A surface that mixes greasy side chains with amides and exposed backbone poses a chemical problem: a binder has to cover the nonpolar patches without stranding the polar groups beside them. Our site, on a CheW-like domain-containing protein from Moraxellaceae, was such a surface. Every structure and binding outcome here was computed, with no affinity measurement behind it.

The target was: MAARGFIELLRLADYGRQRQQGGQENQNTRWSGIAFRFAGYQFVAPLGEVAEVMPVPGSTTIPSAKSWMRGLANVRGRLLPLTDLALFLDLPETEVTRLSKVMIVDQPTNYGGVIVDQVMGIHHFNKQSYFSSNAQLPDALAQYTSGYFERHGQQWHVFLFSKLIQDQAYLNASA

The starting binder, two helices in 64 residues, was: SLEEELRRLYRELKRLFANYEREEEKIPKDDKEALRRLRFRFLRSLFAVVGRINKVLEAMRAAQ

Modelled complex:
Amino acid sequence: MAARGFIELLRLADYGRQRQQGGQENQNTRWSGIAFRFAGYQFVAPLGEVAEVMPVPGSTTIPSAKSWMRGLANVRGRLLPLTDLALFLDLPETEVTRLSKVMIVDQPTNYGGVIVDQVMGIHHFNKQSYFSSNAQLPDALAQYTSGYFERHGQQWHVFLFSKLIQDQAYLNASA
Amino acid sequence: SLEEELRRLYRELKRLFANYEREEEKIPKDDKEALRRLRFRFLRSLFAVVGRINKVLEAMRAAQ
Repeated sequence: MAARGFIELLRLADYGRQRQQGGQENQNTRWSGIAFRFAGYQFVAPLGEVAEVMPVPGSTTIPSAKSWMRGLANVRGRLLPLTDLALFLDLPETEVTRLSKVMIVDQPTNYGGVIVDQVMGIHHFNKQSYFSSNAQLPDALAQYTSGYFERHGQQWHVFLFSKLIQDQAYLNASA
Repeated sequence: SLEEELRRLYRELKRLFANYEREEEKIPKDDKEALRRLRFRFLRSLFAVVGRINKVLEAMRAAQ
């Protein structure tokens, strides 16, 4: 499920293109992801990183929890921890609206929900519109993103939830 | 038993929150990088513990 970063994303795209010869170049030049917003920025996550999107459910408040830890919800008999993504990353707080959604990460050993400001569904991008720069992002966001797609004069930053939750080779965020 | 394991996991969950509070107090509020690292580790641990809790809950429902 988890993407390992932009290099892995490119490898998967190139692998798919090499497997399809002839008349399907348009399908091999396209990249798709789940578009969402938080903290005033636009993002797209690879399709395999998000299992489900749902309205923010009712949750039990945890005493002494920080504002970015909303609580635990019961979703179809499973406990779902709810984290407000912008507040978790210590970014400028925006008013939470009824447009807010939960993006659910569901992996064999990890299950949790991340609250974002808006989810706009599946978006499609031309792979040639990809740029590897994160210079327009605060450092807090840049460490979890891998470049952006440009479409109609707007930037859609590739957000990797796997970087947020994956236990890769070390317990700390290593230097 | 499954009930004993569930109680143990809920205690672990409570310890995660308490440990986070203690570790956060040791970090200067303007050291945002250290705070982000702590939150990152906490989130990973939280998702993992809740995942184990959910497996026990599923096993308890299957035993009914």

Its second helix made most of the contacts. A script chose the mutations, always in the binder, and applied them to the running best.

We began with R61→D, near the end of the second helix, where arginine hydrogen-bonded to the backbone of target G77. Computed against the starting design, the outcome was flat for binding, so the arginine stayed. The variant could not be placed reliably on the target, leaving the tie unexplained.

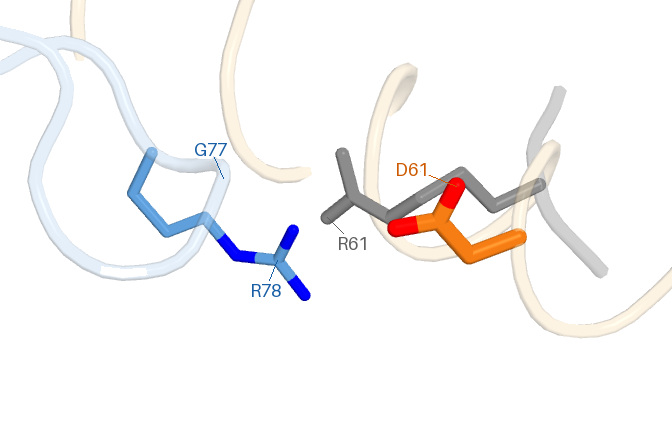
R61→D beside target G77 and R78, with the old side chain gray, the new one orange and target residues blue. In every panel, a dashed line is a polar contact in that particular model; only those that persist from model to model count as bonds in the text.

Round two paired L13→A, at a first-helix position with no steady contact, with L43→F, where leucine lay against target T83 and F88. The binder was predicted to hold on more loosely, and both were dropped. No dependable pose emerged. Phenylalanine may have crowded the interface, or alanine may have loosened the binder's own core.

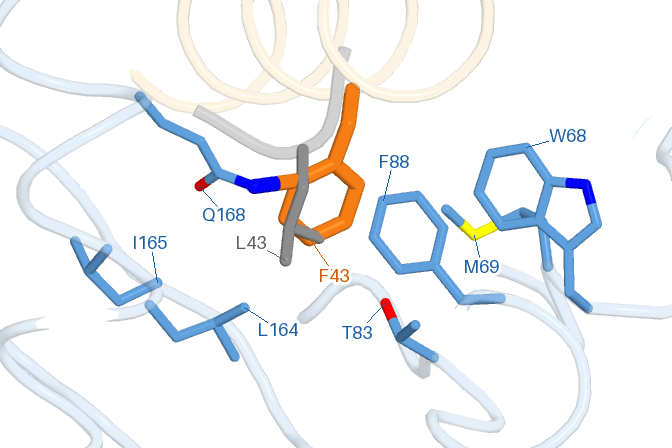
L43→F among target residues including W68, T83 and F88.

Round three combined R37→A and F47→S in the second helix. R37 had no steady partner, while F47 touched target P81, N110, Y111, G112 and I165. The predicted effect was an improvement, and both were carried forward. A37 stayed out of contact and S47 only grazed target T109 and N110, but binder Y20 gained a hydrogen bond to target W68, and binder E21 a salt bridge to target K66. Perhaps removing the ring let the helices settle differently, though neither mutation was tested alone.

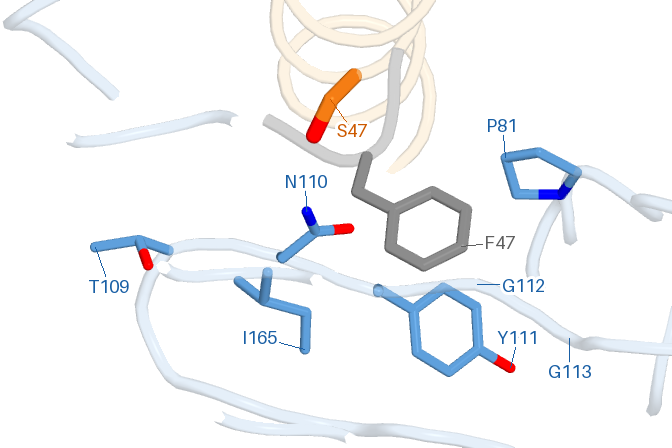
F47→S near target P81, T109, N110, Y111 and I165.

Next came F40→Y, at a ring resting on target F88 and Q168. It left predicted affinity about unchanged and was not kept. Tyrosine also reached target L164 and L171 and hydrogen-bonded to Y144, but the binder's E21 salt bridge disappeared, so gains and losses may have cancelled.

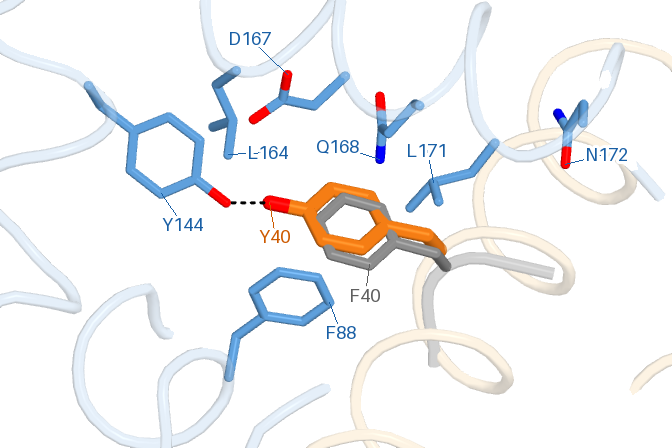
F40→Y among target F88, Y144, L164, Q168 and L171.

Round five tried L43→S, where leucine now touched target W68 and F88. This variant matched the running best in modelled binding, so leucine remained. Serine still met F88 but lost W68, suggesting that the position did not need leucine's bulk.

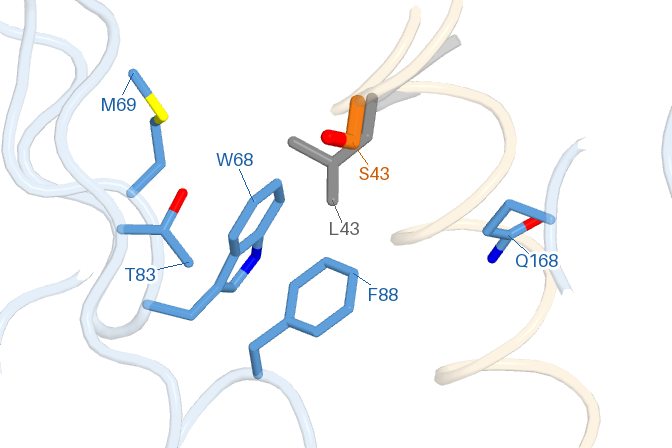
L43→S beside target W68 and F88.

K32→D reversed a charge early in the second helix, where lysine lay against target D90. The predicted consequence was weakened binding, and it was discarded. There was no trustworthy pose, but repulsion between two aspartates would be a natural explanation.

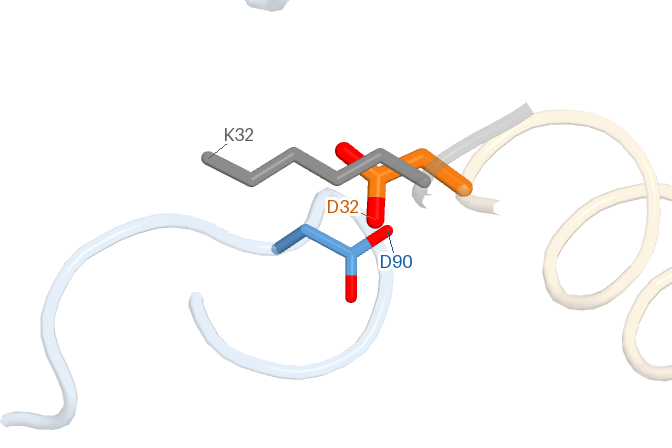
K32→D beside target D90.

Round seven made V50→M, at a valine nestled against target L79 and P81. The computed outcome was strongly negative, and valine stayed. The variant found no reliable placement; plausibly, a longer chain could not fit where compact valine did.

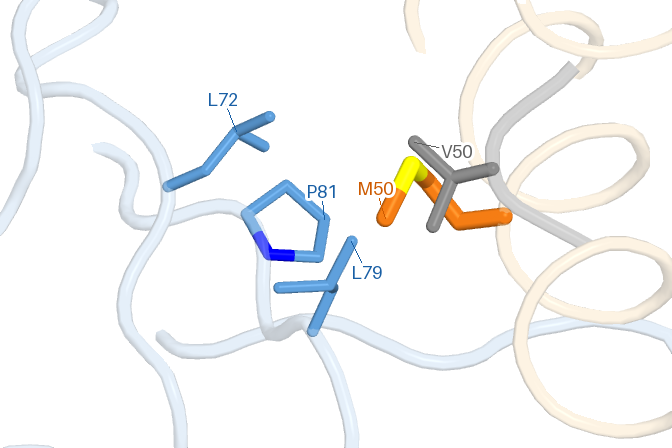
V50→M near target L72, L79 and P81.

E24→K reversed a charge on the first helix, at a position that by then had no steady contact. The binder was predicted to grip more tightly, and this became the running best. Lysine found no partner either. Binder L46 gained target L72 while the binder's contacts with target K66 fell away, changes that did not clearly explain the gain.

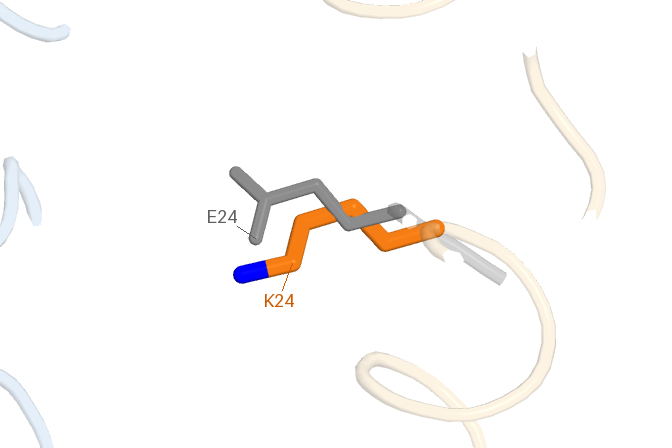
E24→K, with no target residue close enough to be drawn.

Round nine tested R41→S, on a second-helix arginine with no lasting target contact. Its predicted effect was neutral, and it was set aside. Serine made no contact either, consistent with a position contributing little in this design.

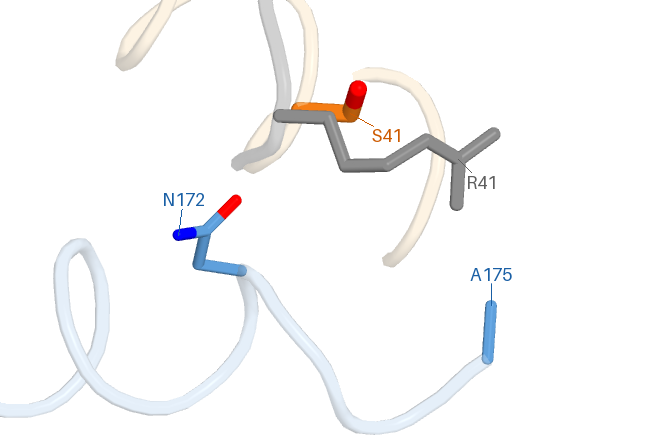
R41→S near target N172 and A175.

Round ten joined R44→K, where arginine brushed target Q168, with R61→Q, at the hydrogen bond to target G77. Together they sharply lowered predicted affinity and were dropped. No credible pose remained. The earlier tie with aspartate at 61 cautioned against blaming that hydrogen bond alone.

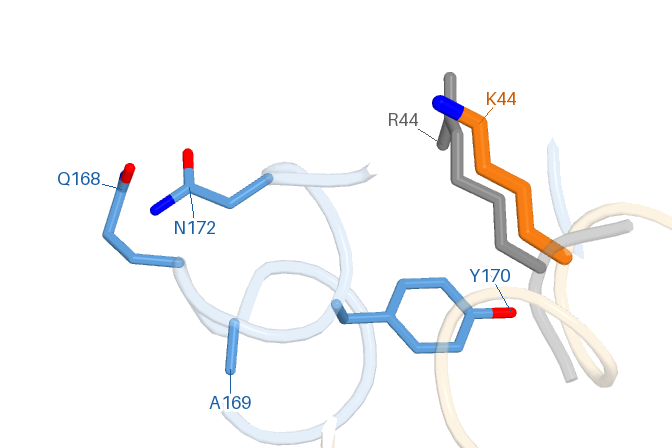
R44→K near target Q168, A169, Y170 and N172.

G51→M added a side chain to the second helix where glycine had no steady contact. This binder outperformed the running best in the model and replaced it. Methionine lay against target Y111, as binder V50 now did, and binder S47 hydrogen-bonded to that tyrosine's backbone. The flexible, nonpolar chain probably filled vacant space, and may also have steadied the helix.

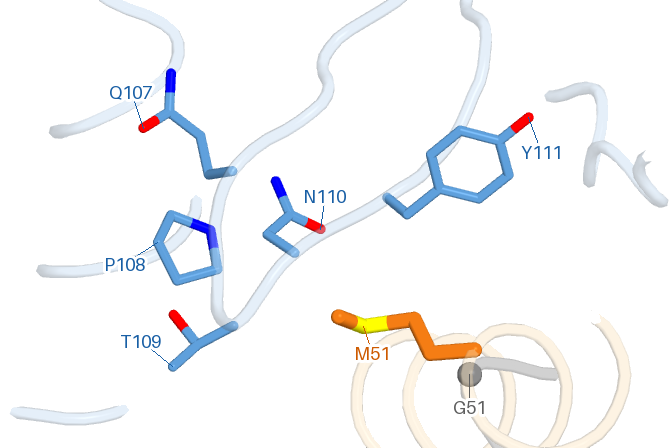
G51→M beside target Q107, P108, T109, N110 and Y111.

S47→P then replaced the serine bonded to the backbone of target Y111. The consequence was much weaker predicted binding, so serine stayed. Proline only skimmed target T109, and binder V50 and M51 both lost Y111. Lacking a hydroxyl and a backbone NH, proline probably both removed the bond and distorted the helix.

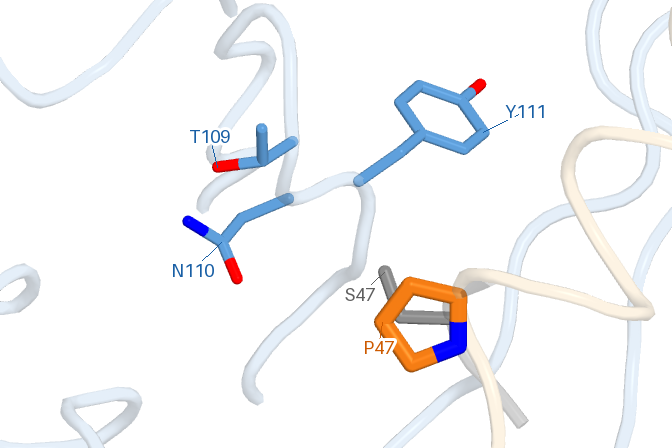
S47→P near target T109, N110 and Y111.

Round thirteen made L43→A, with leucine still touching target W68 and F88. The computed outcome was positive, and alanine was carried forward. It kept both aromatic contacts, while binder F40 gained target D167 and L171, and binder R36 formed a salt bridge with D167. A small nonpolar group may have let the helix sit closer. That would fit serine, small but polar, merely tying in an earlier design.

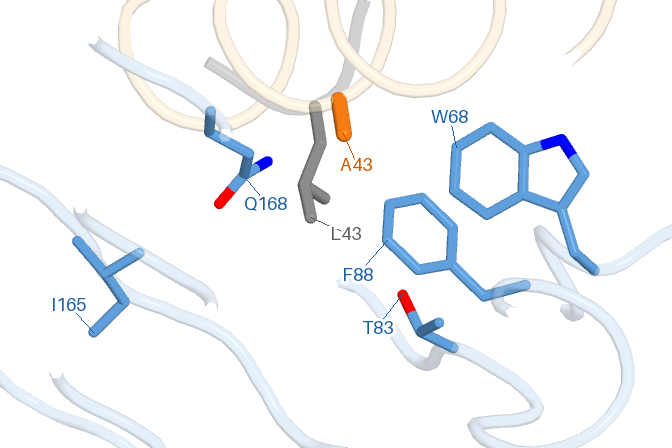
L43→A among target residues including W68, F88 and Q168.

D30→G altered the loop between the helices, where aspartate had no steady partner. The binder was predicted to hold on about as tightly, and the mutation was not retained. Glycine made no contact either, so this position seemed to matter little.

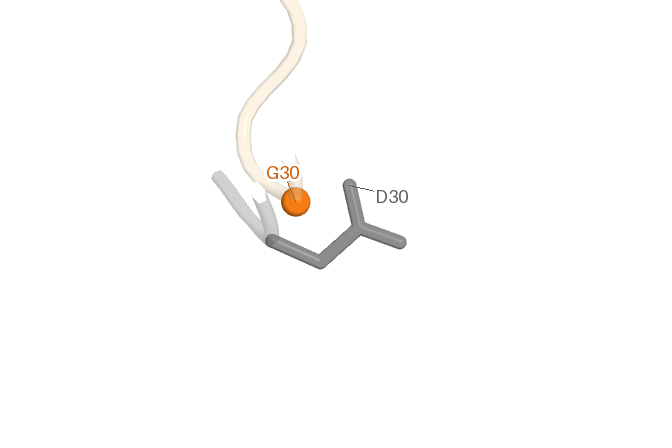
D30→G, with no target residue near enough to be drawn.

Round fifteen combined F40→M and R44→K. The phenylalanine touched target F88, L164, D167, Q168 and L171, and the arginine touched target N172. The predicted effect was a reduction, and neither was kept. Methionine retained only F88 and Q168, while lysine shifted to Q168. Losing the broad ring was a plausible cause, but lysine had now appeared in both this losing pair and an earlier one.

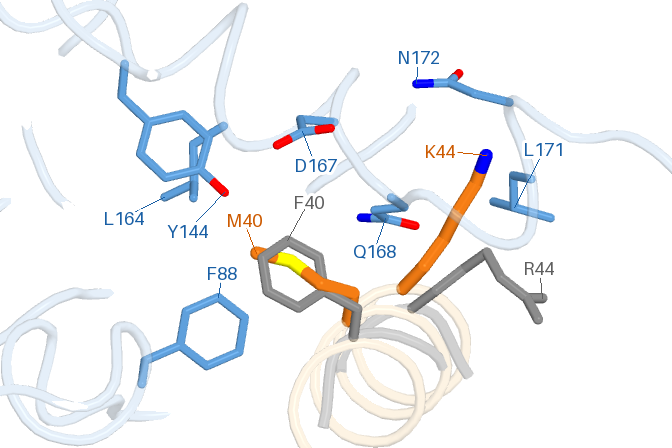
F40→M and R44→K near target F88, L164, Q168, L171 and N172.

Round sixteen brought back R41→S, still without a steady contact, alongside R44→G, at the arginine against target N172. The pair raised predicted affinity and became the running best. S41 made a backbone hydrogen bond with N172, binder S45 also bonded to it, and G44 lightly touched Q168 and N172. Since R41→S alone had been neutral in an earlier design, clearing the bulk at 44 probably helped this stretch approach the target, perhaps in concert with the serine.

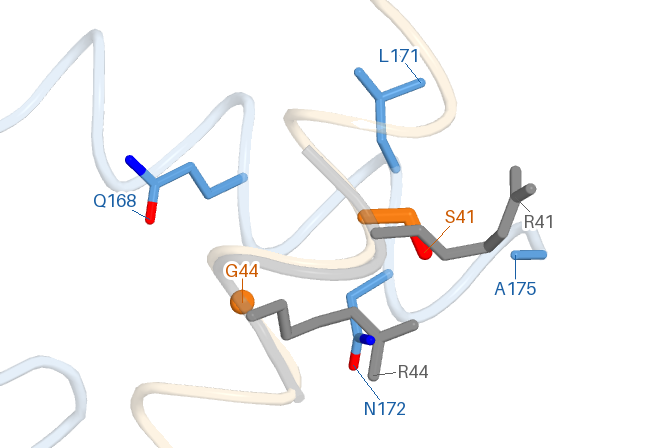
R44→G and R41→S near target Q168, L171, N172 and A175.

Round seventeen paired N54→Q with L57→I. The asparagine touched target R78 and L79 and hydrogen-bonded to the L79 backbone, while the leucine just reached target G77. This variant fell far below the running best in predicted binding and was dropped. No reliable pose resulted. A longer amide could have missed the backbone, though isoleucine's part could not be separated.

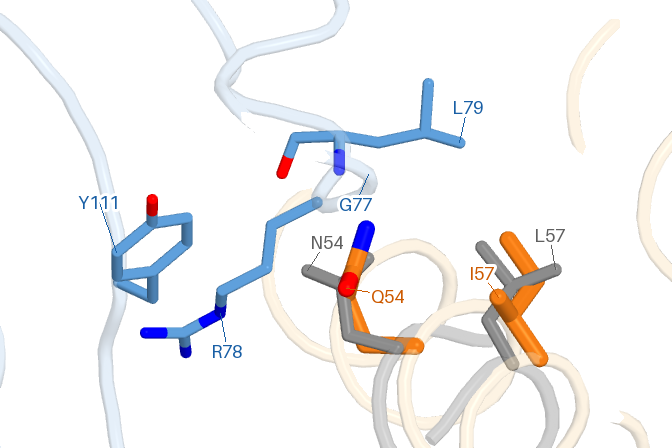
N54→Q and L57→I near target G77, R78, L79 and Y111.

The overall best was thus the design from round sixteen, carrying E24→K, R37→A, R41→S, L43→A, R44→G, F47→S and G51→M. Its interface was confidently modelled, and its predicted binding far exceeded that of the start.

Its sequence was: SLEEELRRLYRELKRLFANYEREKEKIPKDDKEALRALRFSFAGSLSAVVMRINKVLEAMRAAQ

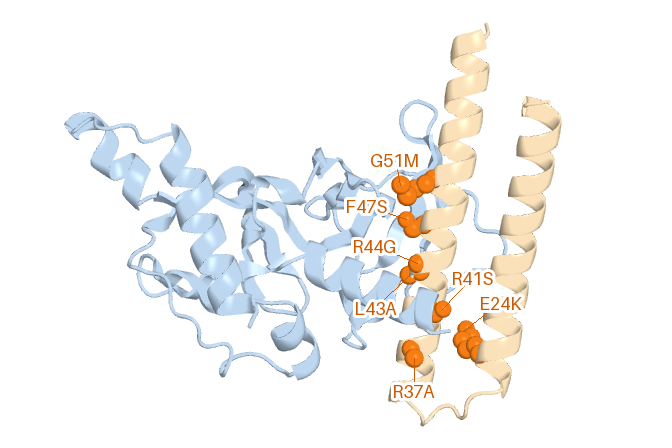
The whole final complex, with the target pale blue, the binder pale orange and side chains that differ from the start as orange spheres.

So what did this target want? The predictions favored a closely seated second helix, with bulk only in selected places. On the binder, that meant an aromatic ring at 40 against target F88, Y144, L164 and L171, compact valine at 50 against target L79 and P81, and methionine at 51 against target Y111. Between them, small residues were favored: alanine at 43, facing target W68 and F88, and glycine at 44, alongside serine at 41.

Polar anchors completed the modelled interface, with binder S47 and N54 bonding to the target backbone at Y111 and L79, and binder S41 and S45 to target N172. Binder Y20, R39 and F42 on target W68, and binder R36 on target D167, also contributed contacts but were never varied. The predictions argued against an acid at 32 near target D90, methionine at 50 and proline at 47. With less certainty, because they came only in pairs, they also disfavored phenylalanine at 43, methionine at 40, lysine at 44 and glutamine at 54.